# Editing a minibinder against COX assembly mitochondrial protein

The target is COX assembly mitochondrial protein from Pezizomycotina.

Target sequence: MSAAPTTTATASTDPSKILNKPLPLSAAQEQQVRNTYYANVRSYCAKEIKEFADCARGKTLTSTFWCREQNNAMNRCMVSHATPEEFDKAREQWFQEQLAKRAEYEAQQKASKS

Starting binder: PNFDEDDSLSLPEQSFIVEFVQDDIGELYDEGKISDSEFKEFEKKYDEYEDVRDKSGNKPSDEVDKKFQELNQLWAKLIQ

Predicted starting complex, target first:
């Protein structure tokens, strides 16, 4: 079981419950947040990824000598965005997306009942 | 080691990129863009990287860096 160890049961006053947000995310939700995060990194570094992939596509199977500059450039770009701030941004984006989907779903349900 | 500090990533940095490429490979596989054999080849290379990293005691080494680079090279060939 790889559930996040962030859950804390507090009977009196839980600040997380005051925020009207789900306290911990499920394992599936955490994966969706990571997917959002990886999509952001992929977007930021799209040029470097493409240049590395293009270089690799045109080479024979010499694994370490070819495309090292492109590989290093991609790695440095990705690492520069591997920060808690970028992860927190992705988590916020994911939450806003869930809220928008829920609002859209609820609006469609009300329309179909009228 | 050719002053690998300039060309190599720390192990946490490597872990981030490995997780990224694993996610990307999984998505390509789910979309049918890579074959079963290509997916298994990637998983085998990933397992080799993790094995070398475990045997190094999770410390940097030229062998770990080589396996990391091989994994990246395989991923780069599998993406379009």
């Amino acid at each position: 079981m790889s559930a996040a160890p962030t859950t804390t049961a507090t009977a009196s006053t839980d600040p997380s419950k005051i925020l009207n947000k789900p306290l911990p995310l499920s394992a599936a939700q955490e994966q969706q947040v990571r997917n959002t995060y990886y999509a952001n990194v992929r977007s930021y570094c799209a040029k470097e990824i493409k240049e590395f992939a293009d270089c690799a596509r045109g080479k024979t199977l010499t694994s370490t000598f070819w495309c090292r500059e492109q590989n290093n450039a991609m790695n440095r770009c990705m690492v520069s965005h591997a920060t808690p701030e970028e992860f927190d941004k992705a988590r916020e984006q994911w939450f806003q997306e869930q809220l928008a989907k829920r609002a859209e779903y609820e609006a469609q349900q009300k329309a179909s009942k009228s | 080691p050719n002053f690998d500090e300039d060309d190599s990533l720390s192990l946490p940095e490597q872990s981030f990129i490995v997780e990224f490429v694993q996610d990307d490979i999984g998505e390509l596989y789910d979309e049918g863009k890579i074959s079963d054999s290509e997916f298994k080849e990637f998983e085998k290379k990933y397992d080799e990287y993790e094995d070398v990293r475990d045997k190094s005691g999770n410390k940097p080494s030229d062998e770990v860096d080589k396996k990391f680079q091989e994994l990246n090279q395989l991923w780069a060939k599998l993406i379009q």

All structures and binding effects here are predictions, drawn from evaluating computer-modelled interfaces rather than from measurement.

## Design 1

Binder A76, in helix 3, rests against target F52. How does A76V alter the interaction?

Prediction: The interaction is enhanced. Valine keeps F52 and also reaches target A53, so its extra methyl groups probably fill this nonpolar patch better. The A76V design becomes the incumbent, on which further edits are made.

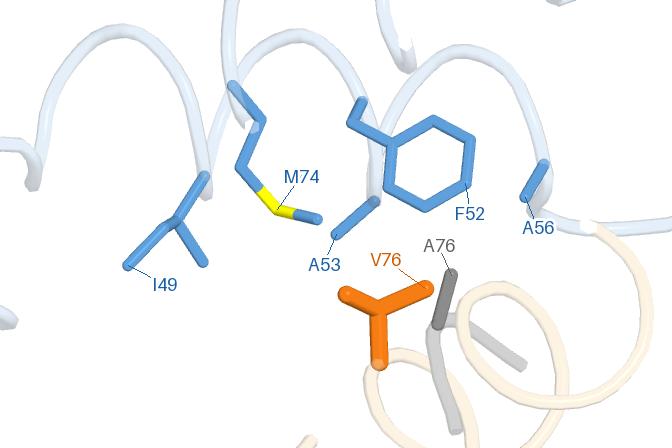
A76V beside target F52 and A53, with the old side chain gray, the new one orange and target residues blue. These views use one predicted model apiece and draw its polar contacts as dashes; the text goes by what most predictions agree on, which may be fewer bonds.

## Design 2

Binder loop residue L9 touches target N75, R76 and V79. In helix 1, F20 contacts target Y38, V41, R42 and M78, and D24 forms a salt bridge with R42. Binder F68 meets target N75. Do L9F, F20H, D24R and F68L together affect binding?

Prediction: They seem to: binding weakens greatly, and the binder cannot be placed reliably. D24R plausibly turns attraction to R42 into repulsion, though its share is not isolated.

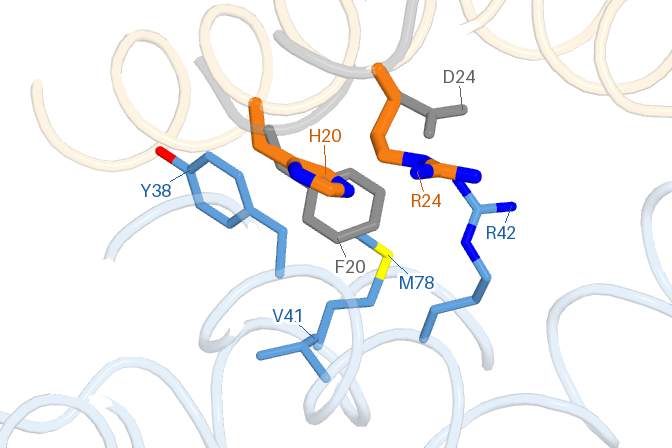
F20H and D24R, laid onto the earlier pose, near target Y38, V41, R42 and M78.

## Design 3

Binder D4 grazes target R68 and N72, and binder F20 lies against target Y38, V41, R42 and M78. In helix 3, Q69 hydrogen-bonds to target N71 and the T64 backbone, and Q73 to the target's L61 backbone. Will the variant with D4V, F20H, Q69E and Q73R bind worse?

Prediction: Yes, worse. H20 keeps its neighbors and adds a hydrogen bond to R42, while R73 bonds to target S63 and T64. V4 makes no lasting contact, and E69 loses the glutamine's hydrogen bonds. No single edit can be blamed.

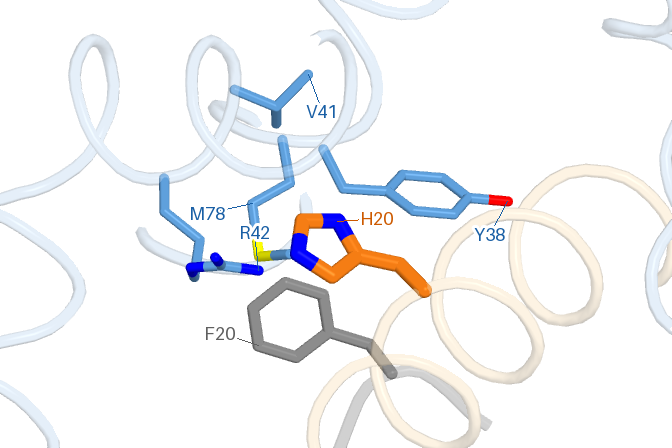
F20H among target Y38, V41, R42 and M78.

## Design 4

Binder Q73 touches target F52 and T64 and bonds to the L61 backbone. What is the expected effect of Q73M?

Prediction: Essentially none is expected. Methionine gives up the hydrogen bond and lies against target F52 and A56, so nonpolar contact may offset the polar loss. The edit is not kept.

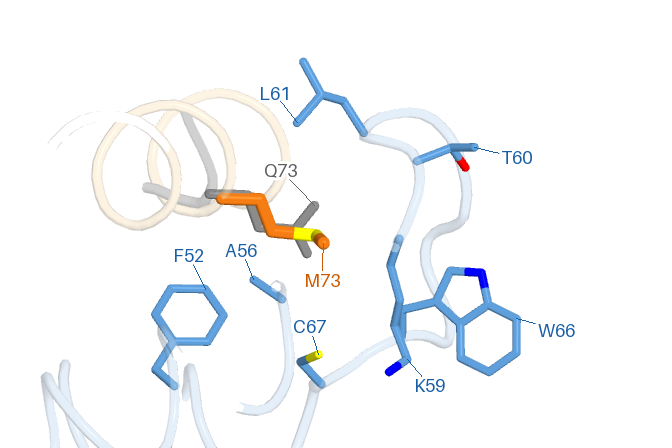
Q73M near target F52, A56 and L61.

## Design 5

The backbone of binder S8 bonds to target R76, and binder E19 skims target Y38. Binder E27 and Q69 hydrogen-bond to the target, the former at N35 and the latter at T64 and N71. How do S8D, E19K, E27Q and Q69E alter the interaction?

Prediction: It is diminished. E69 gains a salt bridge to target R68, but the earlier hydrogen bonds at binder positions 8, 27 and 69 disappear, and K19 stays peripheral. The combined losses may outweigh the new charge pair.

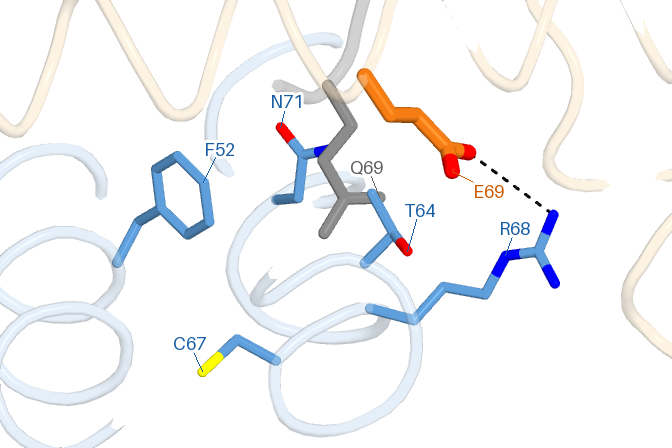
Q69E near target T64, R68 and N71.

## Design 6

Binder E19, in helix 1, only brushes target Y38. Does E19D affect binding?

Prediction: It doesn't appear to. Aspartate keeps the charge and the marginal contact, suggesting that side-chain length matters little here. The incumbent stays.

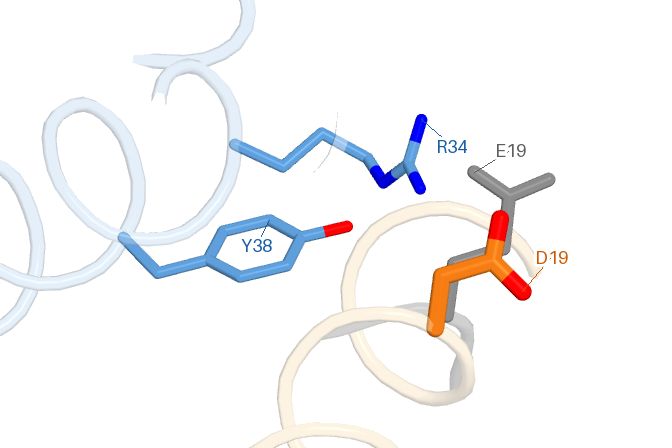
E19D near target R34 and Y38.

## Design 7

Binder E41, in helix 2, grazes target L61. In helix 3, E70 touches target L61 and T62, Q73 meets target F52, L61 and T64, and V76 covers target F52 and A53. Will the variant with E41K, E70V, Q73F and V76I bind worse?

Prediction: No, about equally. F73 spreads across target F52, A56, K59, T60 and L61, I76 keeps valine's partners, and K41 and V70 make only glancing contact. Binder Q69 loses its hydrogen bonds, so gains and losses may cancel. None of these edits is kept.

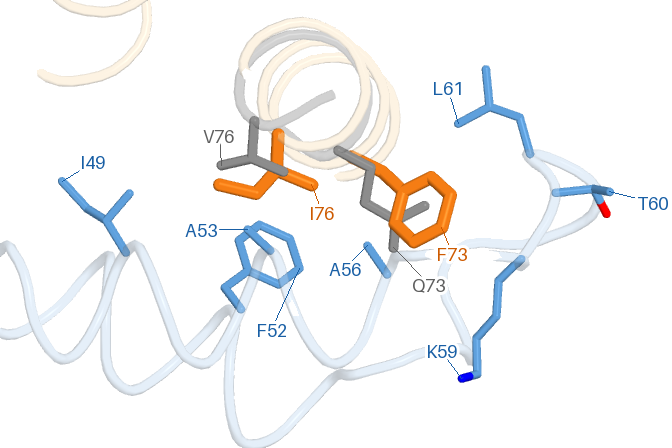
Q73F and V76I near target F52, A53, A56 and L61.

## Design 8

Binder D24 forms a salt bridge with target R42. What is the expected effect of D24S?

Prediction: It is expected to diminish binding greatly. Short, neutral serine hardly reaches R42, and binder S8, L9 and Q69 also lose contacts. Since this edit comes alone, it is good evidence that the salt bridge anchors helix 1.

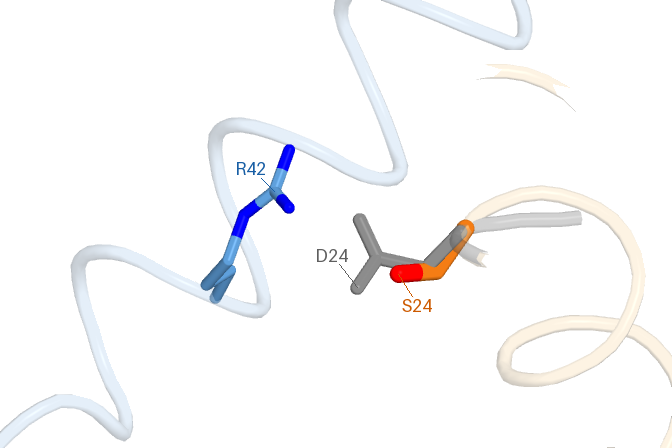
D24S opposite target R42.

## Design 9

Binder S15 has no lasting target contact, while F20 lies against target Y38, V41, R42 and M78. Binder D23 bonds to target Q31 and touches Y38, and binder E70 meets target L61 and T62. How do S15K, F20K, D23N and E70Q alter the interaction?

Prediction: The interaction is enhanced. N23 keeps its partners and adds a hydrogen bond to target N35, as suits an amide that can both donate and accept. K20 retains Y38, V41 and M78, presumably through its hydrocarbon stem, despite the like charge of R42 nearby. Q70 touches target L61 and T64, and K15 remains free. The added bond may help, but the credit cannot be divided. All four edits join A76V in the new incumbent.

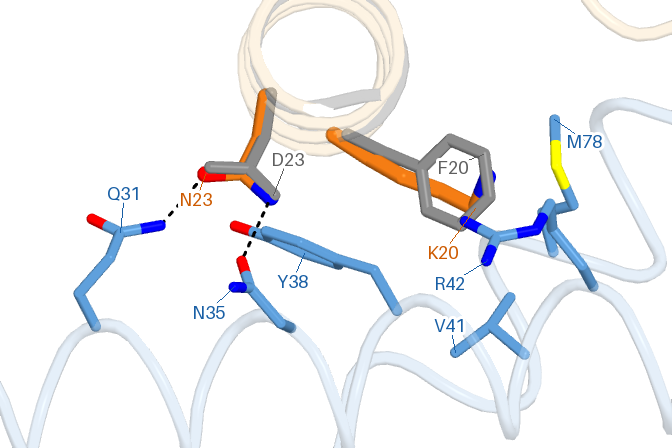
F20K and D23N near target Q31, N35, Y38 and R42.

## Design 10

In the new incumbent, binder E19 still just skims target Y38. Does E19D affect binding in this setting?

Prediction: It doesn't appear to. D19 is equally peripheral, which probably explains the tolerance. The binder keeps E19.

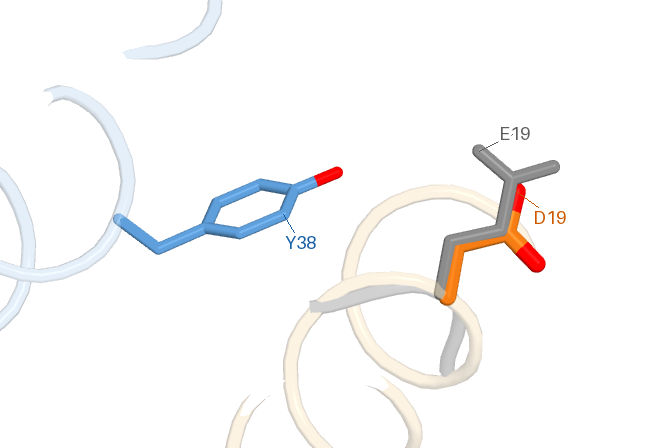
E19D beside target Y38.

## Design 11

Binder N2, in the opening loop, has no persistent partner on the target. Will the N2H variant bind worse?

Prediction: No, about equally. Histidine finds no partner either, so the position seems to lie outside the interface. The incumbent stands.

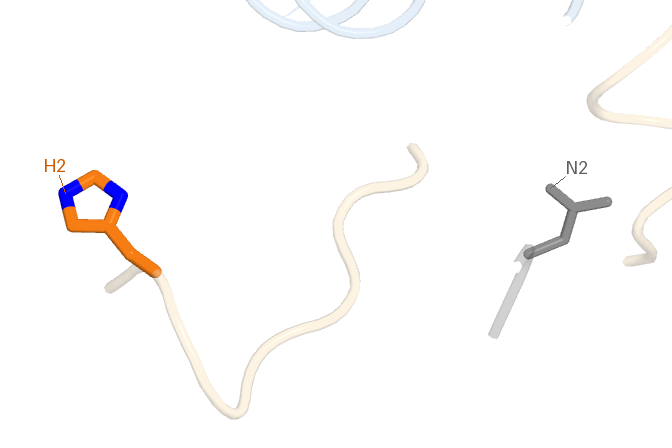
N2H, with the old binder laid onto the new pose and no target residue close enough to draw.

## Design 12

Binder D6 has no stable contact, D7 grazes target N72 and R76, and binder E13 rests on target V79. The binder's own N72, in helix 3, touches target F52 and M74 and hydrogen-bonds to N71 and N75. What is the expected effect of D6T, D7S, E13M and N72Y?

Prediction: Binding is expected to fall sharply, and no trustworthy pose emerges. Tyrosine may be too bulky for the asparagine's bonding site, but losing E13 or the loop's acidic residues could also contribute.

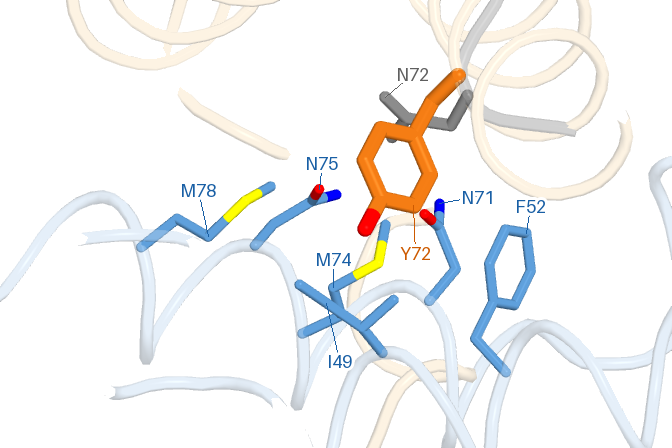
N72Y, laid onto the earlier pose, near target F52, N71, M74 and N75.

## Design 13

Binder K66, in helix 3, makes faint contact with target T64. How does K66E alter the interaction?

Prediction: It leaves the interaction about as strong as before. E66 gains a hydrogen bond to T64 and a salt bridge to target R68, so the contacts do not explain the lack of benefit. The edit is not carried forward.

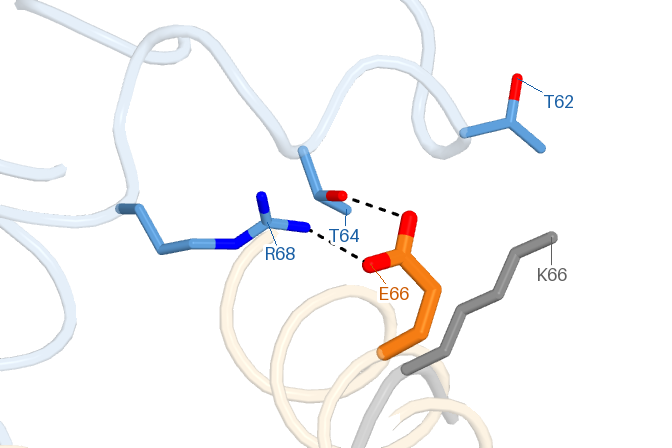
K66E near target T62, T64 and R68.

## Design 14

Binder E19 brushes target Y38. In helix 3, Q69 bonds to target N71 and the T64 and W66 backbones, N72 bonds to target N71 and N75, and V76 contacts target F52, A53 and M74. Do E19D, Q69V, N72V and V76T affect binding?

Prediction: They seem to: binding weakens greatly. The pose shifts, V69 only grazes F52, V72 loses steady contact and T76 keeps just A53. D19 stays marginal and is neutral when tried alone, which points to the helix 3 edits. Valine side chains cannot replace the amides' hydrogen bonds, and threonine brings a hydroxyl to a nonpolar patch.

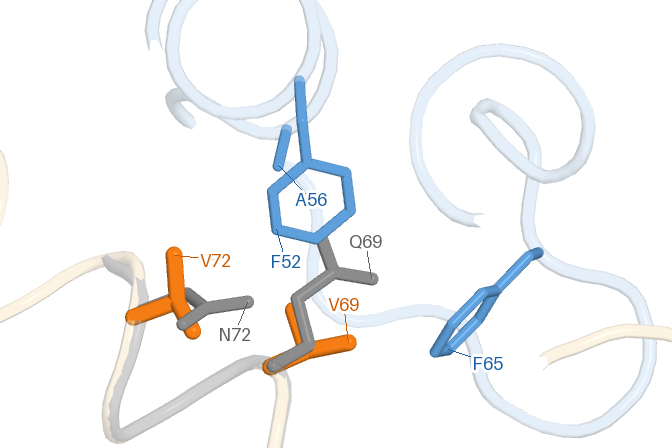
Q69V and N72V near target F52, A56 and F65, with the old binder laid onto the new pose.

## Design 15

Binder E13, in helix 1, leans on target V79. Will the E13R variant bind worse?

Prediction: Yes, worse. Arginine still touches V79, but binder L9 loses that residue and binder Q80 loses target A53. A positive charge may be less welcome near target R76, although the contacts show no direct repulsion.

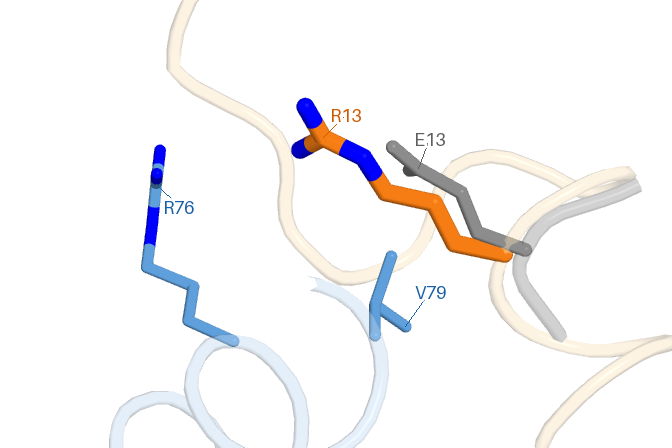
E13R near target R76 and V79.

## Design 16

Binder D6 and V21 have no regular target partners, and D24 pairs with target R42. Binder Q73 touches target F52 and bonds to the T60 backbone. What is the expected effect of D6E, V21M, D24G and Q73M?

Prediction: A large loss of binding is expected. E6 and M21 remain unengaged, M73 contacts target F52, T60 and T64, and G24 loses the salt bridge. Given the earlier results for D24S and Q73M alone, D24G is the likeliest cause. Glycine may also loosen helix 1.

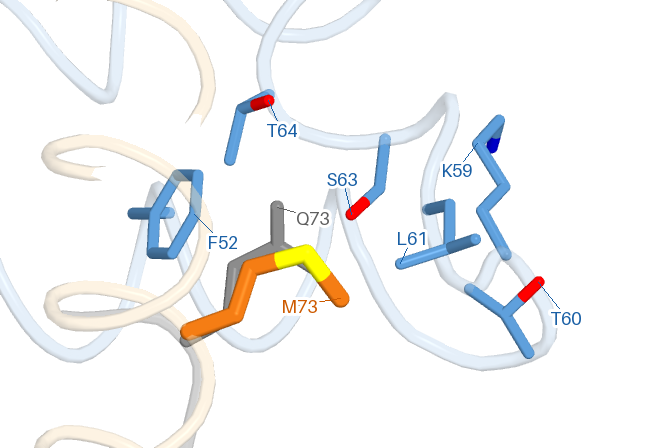
Q73M near target F52, T60 and T64.

## Design 17

The incumbent's E13 sits against target V79. How does E13Y alter the interaction?

Prediction: It is greatly diminished, and the binder has no dependable placement from which to read contacts. As with E13R, losing the negative charge may hurt, and a rigid ring may be harder to accommodate than flexible arginine.

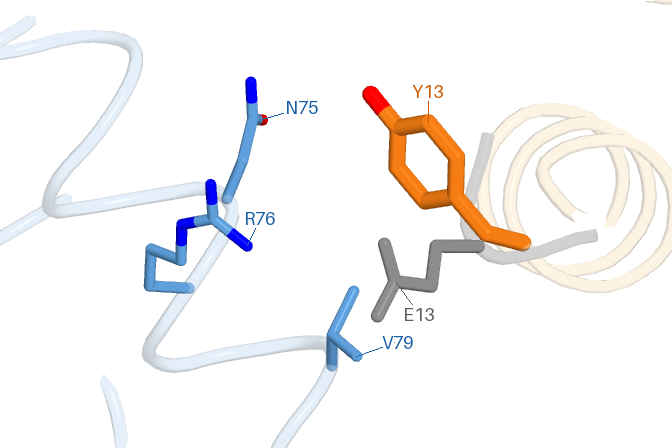
E13Y, laid onto the earlier pose, near target N75, R76 and V79.

## What the target asks of a binder

The best overall is design 9, carrying S15K, F20K, D23N, E70Q and A76V. It is predicted to bind far better than the starting binder, and its interface is modelled with confidence.

Final sequence: PNFDEDDSLSLPEQKFIVEKVQNDIGELYDEGKISDSEFKEFEKKYDEYEDVRDKSGNKPSDEVDKKFQQLNQLWVKLIQ

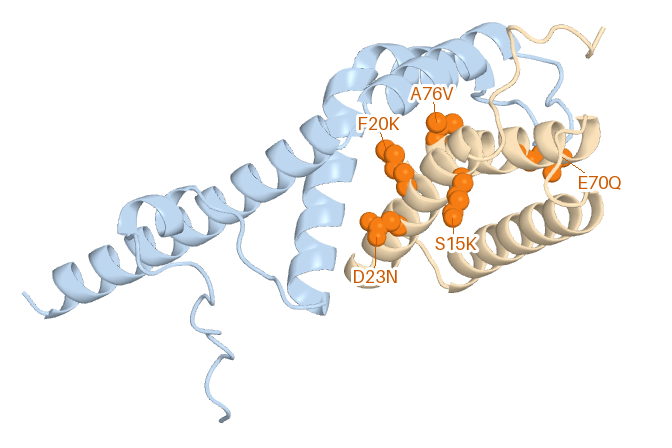
The final complex, with the target pale blue, the binder pale orange and side chains that differ from the start as orange spheres.

Along binder helix 1, the predictions favor aspartate at 24 to pair with target R42, and glutamate at 13 beside target V79. Nonpolar F16 and I17, with loop residue L9, cover the target surface around V79. The best design also has a long side chain at 20, lying on target Y38, V41 and M78, and an amide at 23 for target Q31 and N35, though neither is tested alone.

Along binder helix 3, they favor a modest hydrophobic residue such as valine at 76, against target F52 and A53. Neighboring binder W75 covers target I49, M74 and M78. Combined edits suggest keeping the amides at 69 and 72, which hydrogen-bond around target T64, N71 and N75.

The predictions argue against removing the acid at binder position 24, placing arginine or tyrosine at 13 and, less certainly, putting valine or tyrosine at 72. The single edits at binder positions 2, 19, 66 and 73 change little, even when they add contacts.